Q: The target is fatty acid-binding protein from Gamasina: MSQFIGSWKLTESEKFDDLLSEMGVGFVLRKFAQTATPTVNISQDGDKWKLETVTSLKTSVIEFKMGEEFVEKRLDGNDVRSIMTLEGDKMIQKQFPNEAKKLKEVLITRWVDGSTLHVLAECNKVSSTRKYAKQ

The starting antibody Fv, numbered sequentially along each chain, is: VH: EVQLQQSGAELVRAGSSVKMSCKASGYDFTKSDANWVKQRPGQGLEWIGYILPYLDLVKYNEKFKGKTTLTVDKSSSTAYMQLRSLTSEDSAVYFCARDEANRKYYGFVYWGQGTTLTVSS VL: DIQMTQTTSSLSASLGDRVTISCRASQDISKELNWYQQKPDGTVKLLIYYANKLQSGVPSRFSGSGSGTDYSLTISNLEQEDIATYFCQQFHGLSFTFGGGTKLEIK

Predicted starting complex, target first:
């Protein structure tokens, strides 16, 4: 059983608005994000993974296989090429840049420490850390 | 160059509906919310609502809920506002306005030229 | 909804004067406030955002200040082209309400 599998509720968020701004996310959606306390549900069926983000406003679902590119539909309405990999005890998500649409590369590193899911997101020289408690 | 081009003046009968448009050019239409603002003759600015073009997410000023419907056509970079059950109180100039999405702070940087609506009995 | 109040609806001043226009919010809006200028021809422009930041292309004689519930727009050295109506707007909540406006006239 992967340590990532479970239901995770947001408890701490640092610099998330700055990160979303660097990613080009509009103000209104960033304002909604400031008040959200999402639950992230991570599950696996064979080699297929599912990461579901549940908020009072909207539910986002991404499904993927490790090491295989997929098209990720971001909550800001952009479709981005993404890949998810496992590197040691860390889950690494890369969203590839797209210069034509002015989309920047985003790197998201997830790891579990006890009952806490840590999420580090980086875009350009801006980073954000978020923590989720296991439910 | 960013431009918000609004549809032309409308003269309509009380009780009917009208749909006006705001076409964006020189700007990625999906980057920010599209806002609508009402101004009656000699009166101030009233915020009507916004729509996020990349989501079906709409927020209305409560005063205009039930009166208005905001929509978008992403393929033509056009936002629409429909007003229903028109009365003389709806006679006004209507502006579309948008934020400049690539900065941290919010403000209506881009304004359309306005659409004058006259409601006749 | 957050209510925005501009108690002075009309203001007369002389060329060269320093003019201050006030705006009050019904709650703390954490500097999430804009100022707009509407010229007599109906054209609207953003002047000040986030309470005190000057929009690109706006003359430096315009400035904004305030925090909490109380905000002001100051025009130093008033010029003829500053004849306009000035509106504050909050963007703290999810509804982006305007103040009632202050019409500025030259004596």
């Amino acid at each position: 059983m992967s340590q990532f599998i479970g239901s995770w509720k947001l408890t701490e968020s640092e610099k998330f608005d700055d990160l979303l701004s660097e990613m080009g996310v509009g103000f209104v959606l960033r304002k909604f994000a400031q008040t959200a306390t999402p639950t992230v549900n991570i599950s696996q069926d064979g080699d297929k993974w599912k990461l579901e983000t549940v908020t009072s406003l909207k539910t986002s679902v991404i499904e993927f296989k490790m090491g295989e590119e997929f098209v990720e539909k971001r909550l800001d309405g952009n479709d981005v090429r993404s890949i998810m990999t496992l590197e040691g005890d860390k889950m690494i998500q890369k969203q590839f840049p797209n210069e034509a649409k002015k989309l920047k590369e985003v790197l998201i590193t997830r790891w579990v420490d006890g009952s806490t899911l840590h999420v580090l997101a980086e875009c350009n020289k801006v980073s954000s850390t978020r923590k989720y408690a296991k439910q | 160059e960013v431009q918000l081009q609004q549809s032309g003046a409308e003269l309509v009968r009380a009780g009917s509906s009208v749909k006006m448009s705001c076409k964006a050019s020189g700007y990625d239409f999906t980057k920010s919310d599209a806002n609508w603002v009402k101004q009656r003759p000699g009166q101030g600015l009233e915020w009507i609502g916004y729509i996020l073009p990349y989501l079906d997410l709409v927020k209305y000023n409560e005063k205009f809920k039930g009166k208005t419907t905001l929509t978008v056509d992403k393929s033509s970079s056009t936002a629409y506002m429909q007003l229903r059950s028109l009365t003389s109180e709806d006679s006004a100039v209507y502006f579309c306005a948008r934020d400049e999405a690539n900065r941290k702070y919010y403000g209506f940087v881009y304004w359309g030229q306005g659409t004058t609506l006259t409601v006749s009995s | 909804d957050i209510q925005m109040t501009q108690t002075t609806s009309s203001l007369s001043a002389s060329l060269g004067d320093r003019v201050t226009i006030s705006c009050r919010a019904s709650q703390d809006i954490s500097k999430e406030l804009n100022w707009y200028q509407q010229k007599p021809d109906g054209t609207v422009k953003l002047l000040i955002y986030y309470a005190n930041k000057l929009q690109s292309g706006v003359p430096s004689r315009f400035s904004g200040s305030g925090s909490g519930t109380d905000y002001s727009l100051t025009i130093s050295n008033l010029e003829q082209e500053d004849i306009a109506t000035y509106f504050c707007q909050q963007f703290h909540g999810l509804s982006f309400t305007f103040g009632g406006g202050t019409k500025l006239e030259i004596k």

A: All structures and binding outcomes here are computed and would need experiments to confirm them.

Q: Round 1 changes heavy-chain lysine 31 to leucine, aspartate 33 to glutamate and aspartate 99 to lysine. Asp33 packs against target Val28, while the others only graze the target. What happens?

A: The design is less likely to bind, by the model, so the start remains the running best. Heavy-chain Leu31 reaches target Gly77 and Glu33 keeps target Val28, so the contacts don't explain the setback.

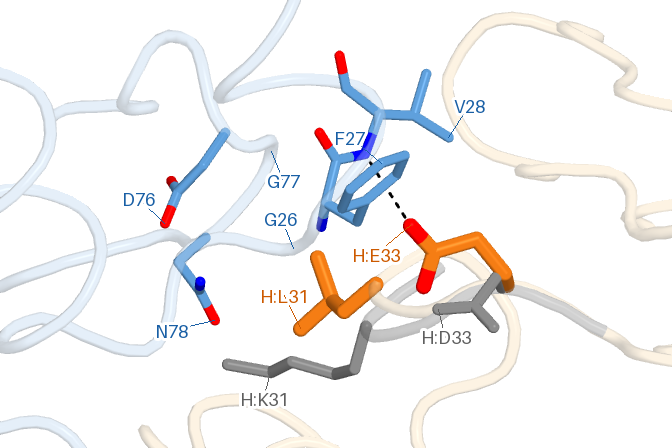
Heavy-chain lysine 31 to leucine and aspartate 33 to glutamate, old side chains gray and new orange, with target residues including Val28 and Gly77 in blue. Dashes in these pictures mark polar contacts in a single prediction; only those that persist from model to model count as bonds in the text.

Q: Round 2 changes heavy-chain aspartate 33 to leucine and tyrosine 106 to valine, plus light-chain glutamate 32 to methionine. The originals contact target Val28, Phe27 and Lys31, respectively.

A: These mutations are predicted to be tolerated, without gain, and aren't kept. Both heavy-chain contacts persist, while light-chain Met32 trades a salt bridge for packing against target Phe27, perhaps an even exchange.

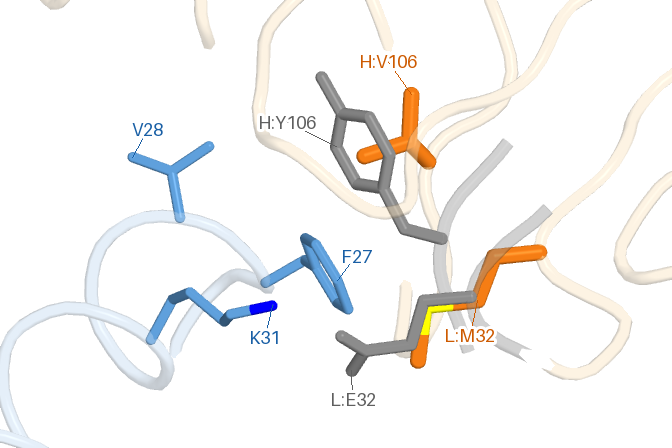
Heavy-chain tyrosine 106 to valine and light-chain glutamate 32 to methionine, with target Phe27 and Lys31.

Q: What about heavy-chain lysine 31 to glycine with light-chain leucine 94 to alanine? The lysine makes little contact, and the leucine rests against target Lys31 and Phe32.

A: The pair is predicted to be advantageous and enters the running best. Neither new residue makes firm contact, but heavy-chain Tyr54 gains target Lys58 and Lys73. Smaller side chains may let the antibody settle differently, despite losing its salt bridge to target Lys31.

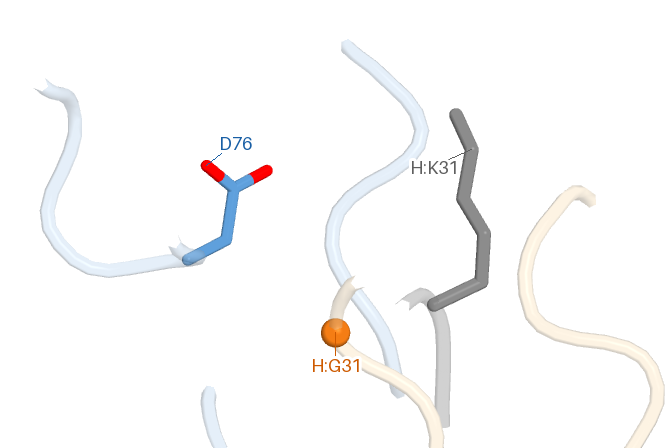
Heavy-chain lysine 31 to glycine, with target Asp76.

Q: Round 4 changes heavy-chain aspartate 28 to serine, tyrosine 54 to phenylalanine and aspartate 99 to threonine. Asp28 salt-bridges target Lys101, Tyr54 lies against target Lys58 and the Asp76 loop, and Asp99 has no stable partner.

A: This is predicted to be severely damaging and is discarded. No reliable bound arrangement emerges, leaving the cause unclear.

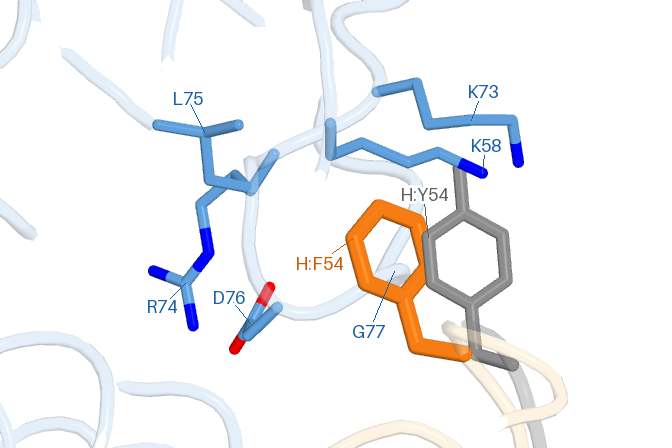
Heavy-chain tyrosine 54 to phenylalanine, with target Lys58 and Lys73 through Gly77.

Q: And heavy-chain serine 32 to phenylalanine, tyrosine 54 to valine and aspartate 99 to glutamate? Only Tyr54 has steady contacts, around target Asp76.

A: By the model, this design is more likely to bind, and it becomes the running best. Heavy-chain Phe32 covers target Gly26, while heavy-chain Val54 and Glu99 form backbone-mediated hydrogen bonds with target Lys58 and Phe27. Glutamate's extra reach may help, though no mutation is isolated.

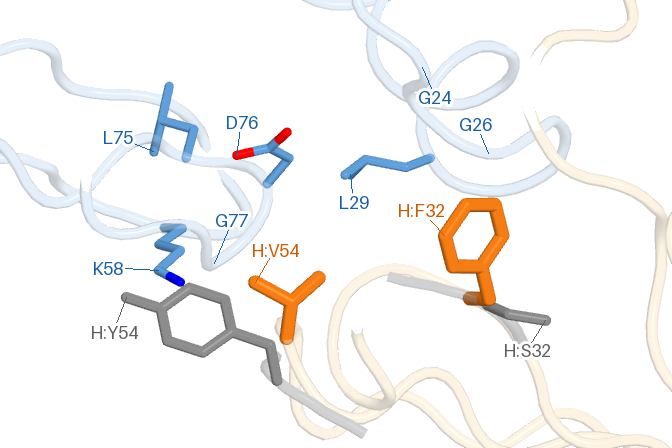
Heavy-chain tyrosine 54 to valine and serine 32 to phenylalanine, with target Gly26 and Lys58.

Q: Round 6 changes heavy-chain aspartate 28 to asparagine and threonine 30 to leucine, plus light-chain histidine 92 to tyrosine. The aspartate and histidine hydrogen-bond to target Asn78 and Lys31, and the threonine brushes target Gly77.

A: The set is predicted to be advantageous and joins the running best. Heavy-chain Asn28 hydrogen-bonds to target Asp76's backbone, and heavy-chain Leu30 covers target Gly77. A closer fit, with less negative charge near that acidic loop, may outweigh the lost light-chain bond.

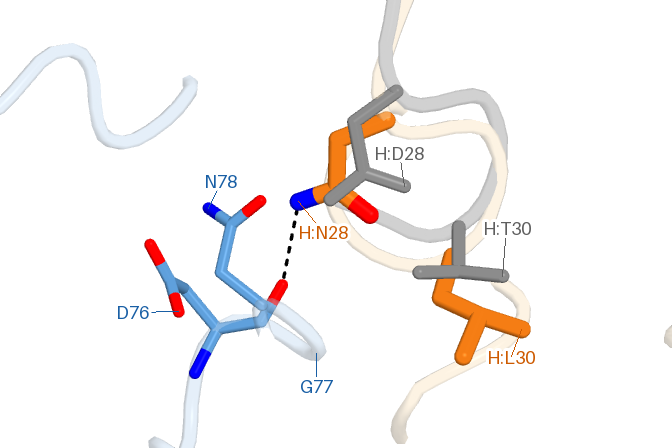
Heavy-chain aspartate 28 to asparagine and threonine 30 to leucine, with target Asp76 through Asn78.

Q: How about heavy-chain tyrosine 106 to valine with light-chain glycine 93 to tryptophan? The tyrosine meets target Phe27, and the glycine has no steady contact.

A: They are predicted to be tolerated, leaving the running best unchanged. Valine still meets target Phe27 and tryptophan finds no partner, suggesting a smaller hydrophobic group suffices at heavy-chain 106.

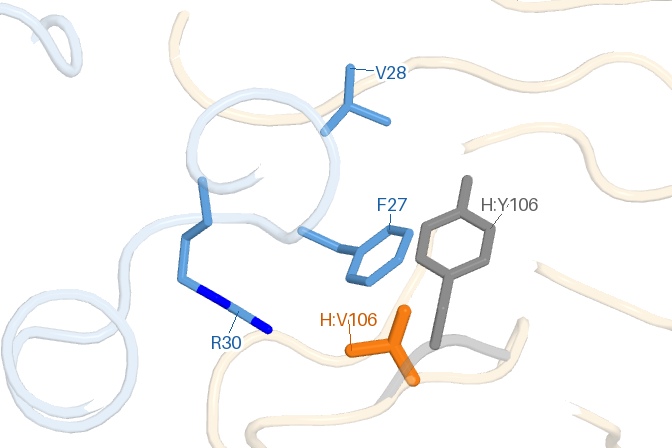
Heavy-chain tyrosine 106 to valine, with target Phe27, Val28 and Arg30.

Q: Round 8 changes heavy-chain tyrosine 50 to leucine and tyrosine 106 to phenylalanine, plus light-chain glycine 93 to glutamine. The tyrosines touch target Val28 and Phe27.

A: Binding is about equally likely, by the model, so nothing is kept. Both contacts survive, and the phenylalanine also reaches target Val28, so neither hydroxyl seems essential.

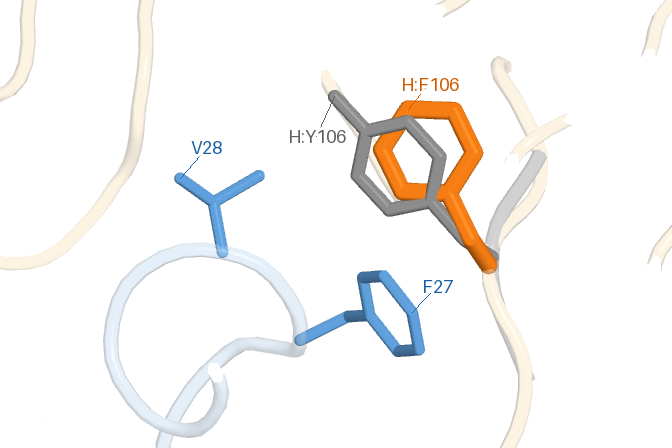
Heavy-chain tyrosine 106 to phenylalanine, with target Phe27 and Val28.

Q: At those same contacts, what about heavy-chain tyrosine 50 to methionine and tyrosine 106 to aspartate?

A: That pair is predicted to be damaging and is dropped. Methionine holds target Val28, but aspartate loses target Phe27, probably because a charge suits that nonpolar ring poorly.

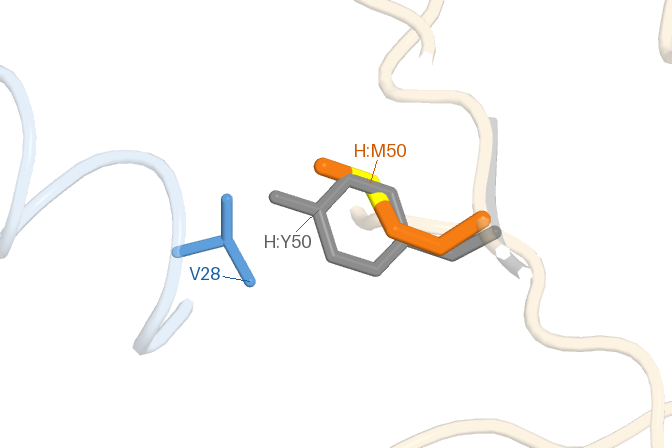
Heavy-chain tyrosine 50 to methionine, with target Val28.

Q: Round 10 changes heavy-chain leucine 52 to arginine and light-chain phenylalanine 91 to glycine. The leucine sits against target Val28 and Leu29, the phenylalanine against target Phe27.

A: The design is far less likely to bind, by the model, and is rejected. It has no dependable placement; burying a charge and removing a ring could each disrupt the hydrophobic patch.

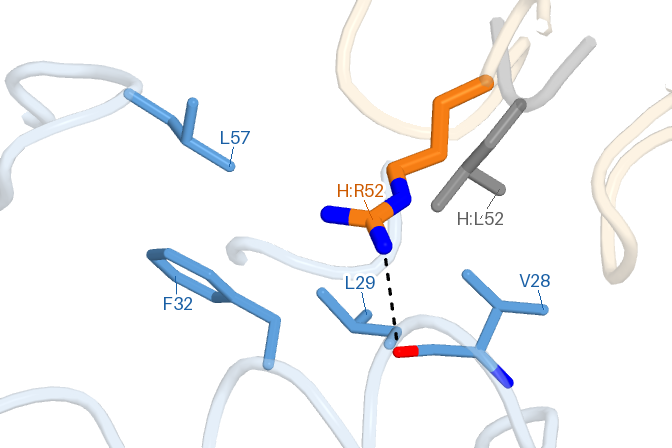
Heavy-chain leucine 52 to arginine, with target Val28 and Leu29.

Q: Next come heavy-chain asparagine 28 to histidine, phenylalanine 32 to histidine and lysine 104 to asparagine. The originals contact target Asp76, Gly26 and Asp18, respectively.

A: These are predicted to be strongly damaging and aren't kept. Heavy-chain His28 retains its hydrogen bond, but His32 loosens and Asn104 loses both the salt bridge to target Asp18 and a bond to target Arg30. Those losses plausibly contribute.

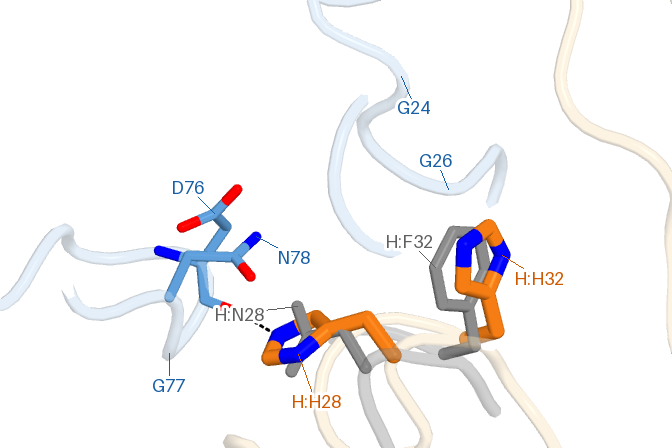
Heavy-chain asparagine 28 and phenylalanine 32, each to histidine, with target Gly26 and Asp76.

Q: Round 12 changes heavy-chain leucine 30 to alanine, phenylalanine 32 to aspartate and tyrosine 50 to histidine. They currently cover target Gly77, Gly26 and Val28.

A: By the model, binding is much less likely, so the running best stands. Histidine keeps target Val28, but packing on both glycines fades and the salt bridge to target Asp18 disappears, probably together explaining the drop.

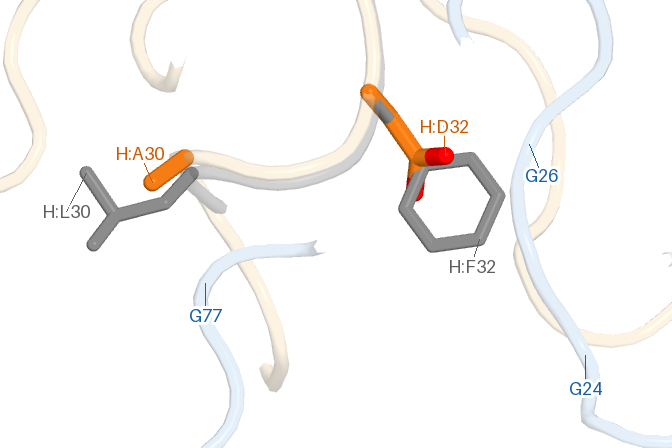
Heavy-chain leucine 30 to alanine and phenylalanine 32 to aspartate, with target Gly26 and Gly77.

Q: What of heavy-chain glutamate 100 to aspartate and asparagine 102 to glycine, with light-chain alanine 51 to threonine? Only the asparagine skims the target, along Ser21 through Gly24.

A: All together are predicted to be tolerated, though not adopted. No firm contacts appear, suggesting these positions contribute little.

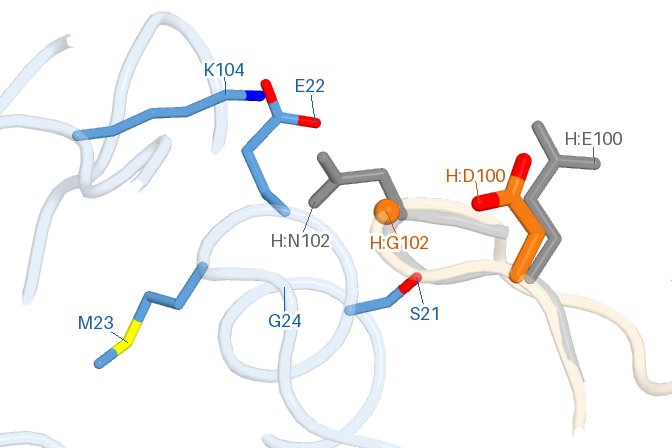
Heavy-chain asparagine 102 to glycine and glutamate 100 to aspartate, with target Ser21 through Gly24.

Q: Round 14 changes heavy-chain leucine 52 to glutamine and tyrosine 106 to asparagine, plus light-chain tyrosine 92 to asparagine. The first two cover target Phe27 through Leu29, and the third grazes target Lys31.

A: The combination is predicted to be very damaging and is dropped. Glutamine loses target Leu29, heavy-chain Asn106 keeps target Phe27, and the salt bridge to target Asp18 breaks. Polar amides probably suit this oily patch poorly.

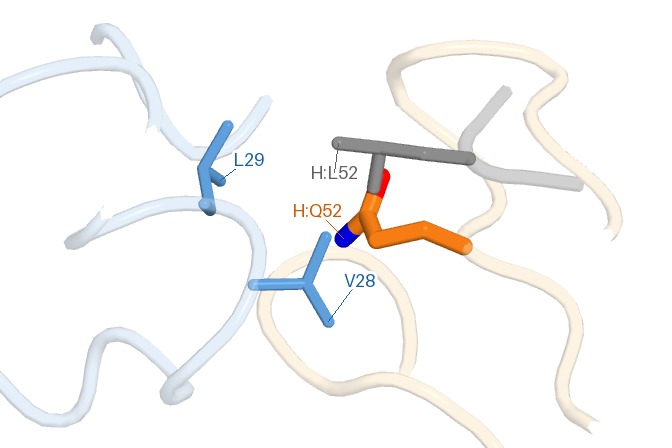
Heavy-chain leucine 52 to glutamine, with target Val28 and Leu29.

Q: And heavy-chain leucine 30 to tryptophan and tyrosine 105 to isoleucine, with light-chain glycine 93 to leucine? Only heavy-chain Leu30 has a steady partner, target Gly77.

A: This design is far less likely to bind, by the model, and is set aside. Tryptophan merely grazes the loop, perhaps being too bulky, though the contacts hardly explain so large a fall.

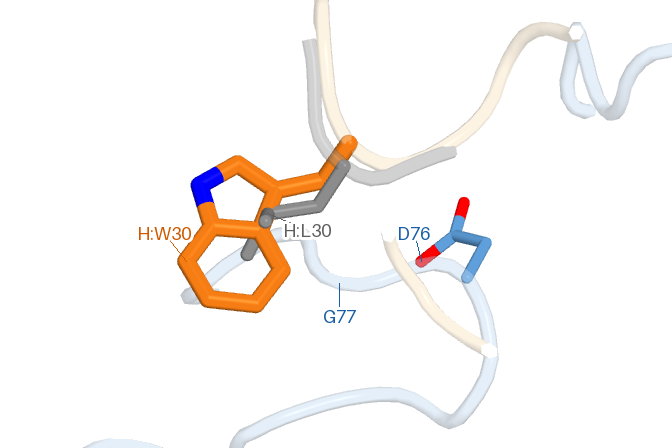
Heavy-chain leucine 30 to tryptophan, with target Asp76 and Gly77.

Q: Round 16 changes heavy-chain leucine 30 to histidine and light-chain phenylalanine 96 to isoleucine. The originals touch target Gly77 and Val28.

A: The mutations are predicted to be damaging and aren't kept. Neither replacement maintains that packing, so shape may matter at both sites.

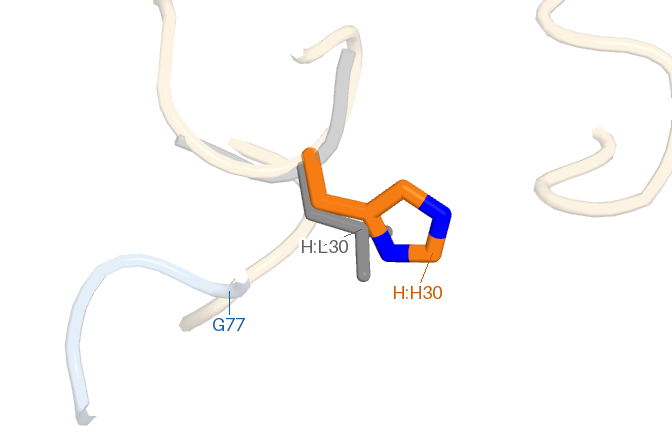
Heavy-chain leucine 30 to histidine, with target Gly77.

Q: What about heavy-chain phenylalanine 32 to tyrosine, leucine 52 to glycine and arginine 103 to lysine? The first covers target Gly26, the second target Val28 and Leu29, and the third brushes target Ser21.

A: They are predicted to be severely damaging, so the running best holds. Lysine behaves much like arginine, but tyrosine leaves target Gly26 and glycine makes no stable contact. Lost packing is the likely cause.

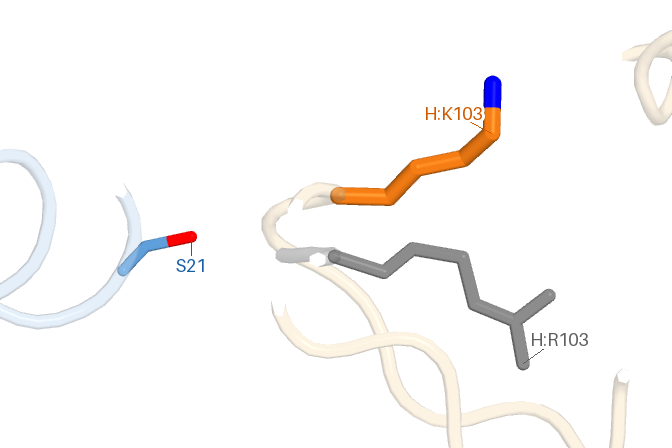
Heavy-chain arginine 103 to lysine, with target Ser21.

Q: Which design is best overall?

A: The round 6 design, carrying the mutations of rounds 3, 5 and 6, has a confidently predicted interface and is far more likely to bind than the start, by the model: VH: EVQLQQSGAELVRAGSSVKMSCKASGYNFLGFDANWVKQRPGQGLEWIGYILPVLDLVKYNEKFKGKTTLTVDKSSSTAYMQLRSLTSEDSAVYFCAREEANRKYYGFVYWGQGTTLTVSS VL: DIQMTQTTSSLSASLGDRVTISCRASQDISKELNWYQQKPDGTVKLLIYYANKLQSGVPSRFSGSGSGTDYSLTISNLEQEDIATYFCQQFYGASFTFGGGTKLEIK

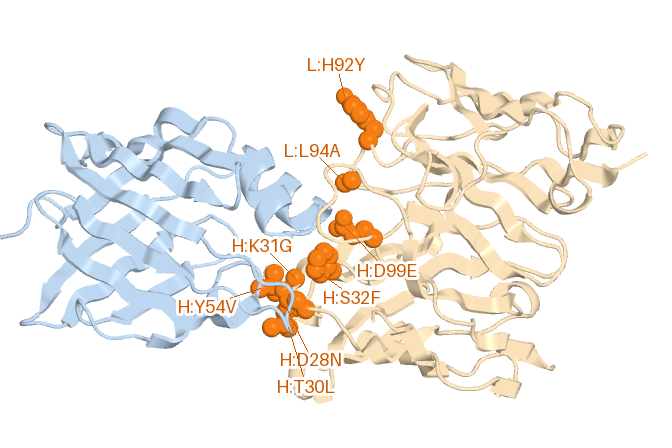
The final complex, target pale blue and binder pale orange, with side chains that differ from the start as orange spheres.

Q: What does this target want from a binder?

A: The predictions favor hydrophobic cover for target Phe27, Val28 and Leu29, from heavy-chain Leu52, nonpolar or aromatic residues at heavy-chain 50 and 106, and light-chain Phe91 and Phe96. Beside that patch, they favor heavy-chain Leu30 and Phe32 over target Gly77 and Gly26. Heavy-chain Asn28, Glu99 and the Val54 backbone supply hydrogen bonds, and heavy-chain Lys104 pairs with target Asp18.

They disfavor polar or tiny residues at heavy-chain 52, aspartate or asparagine at 106, the tried replacements for Leu30 and Phe32, and losing the Lys104 salt bridge. Because the mutations come in groups, each single-position preference remains an inference.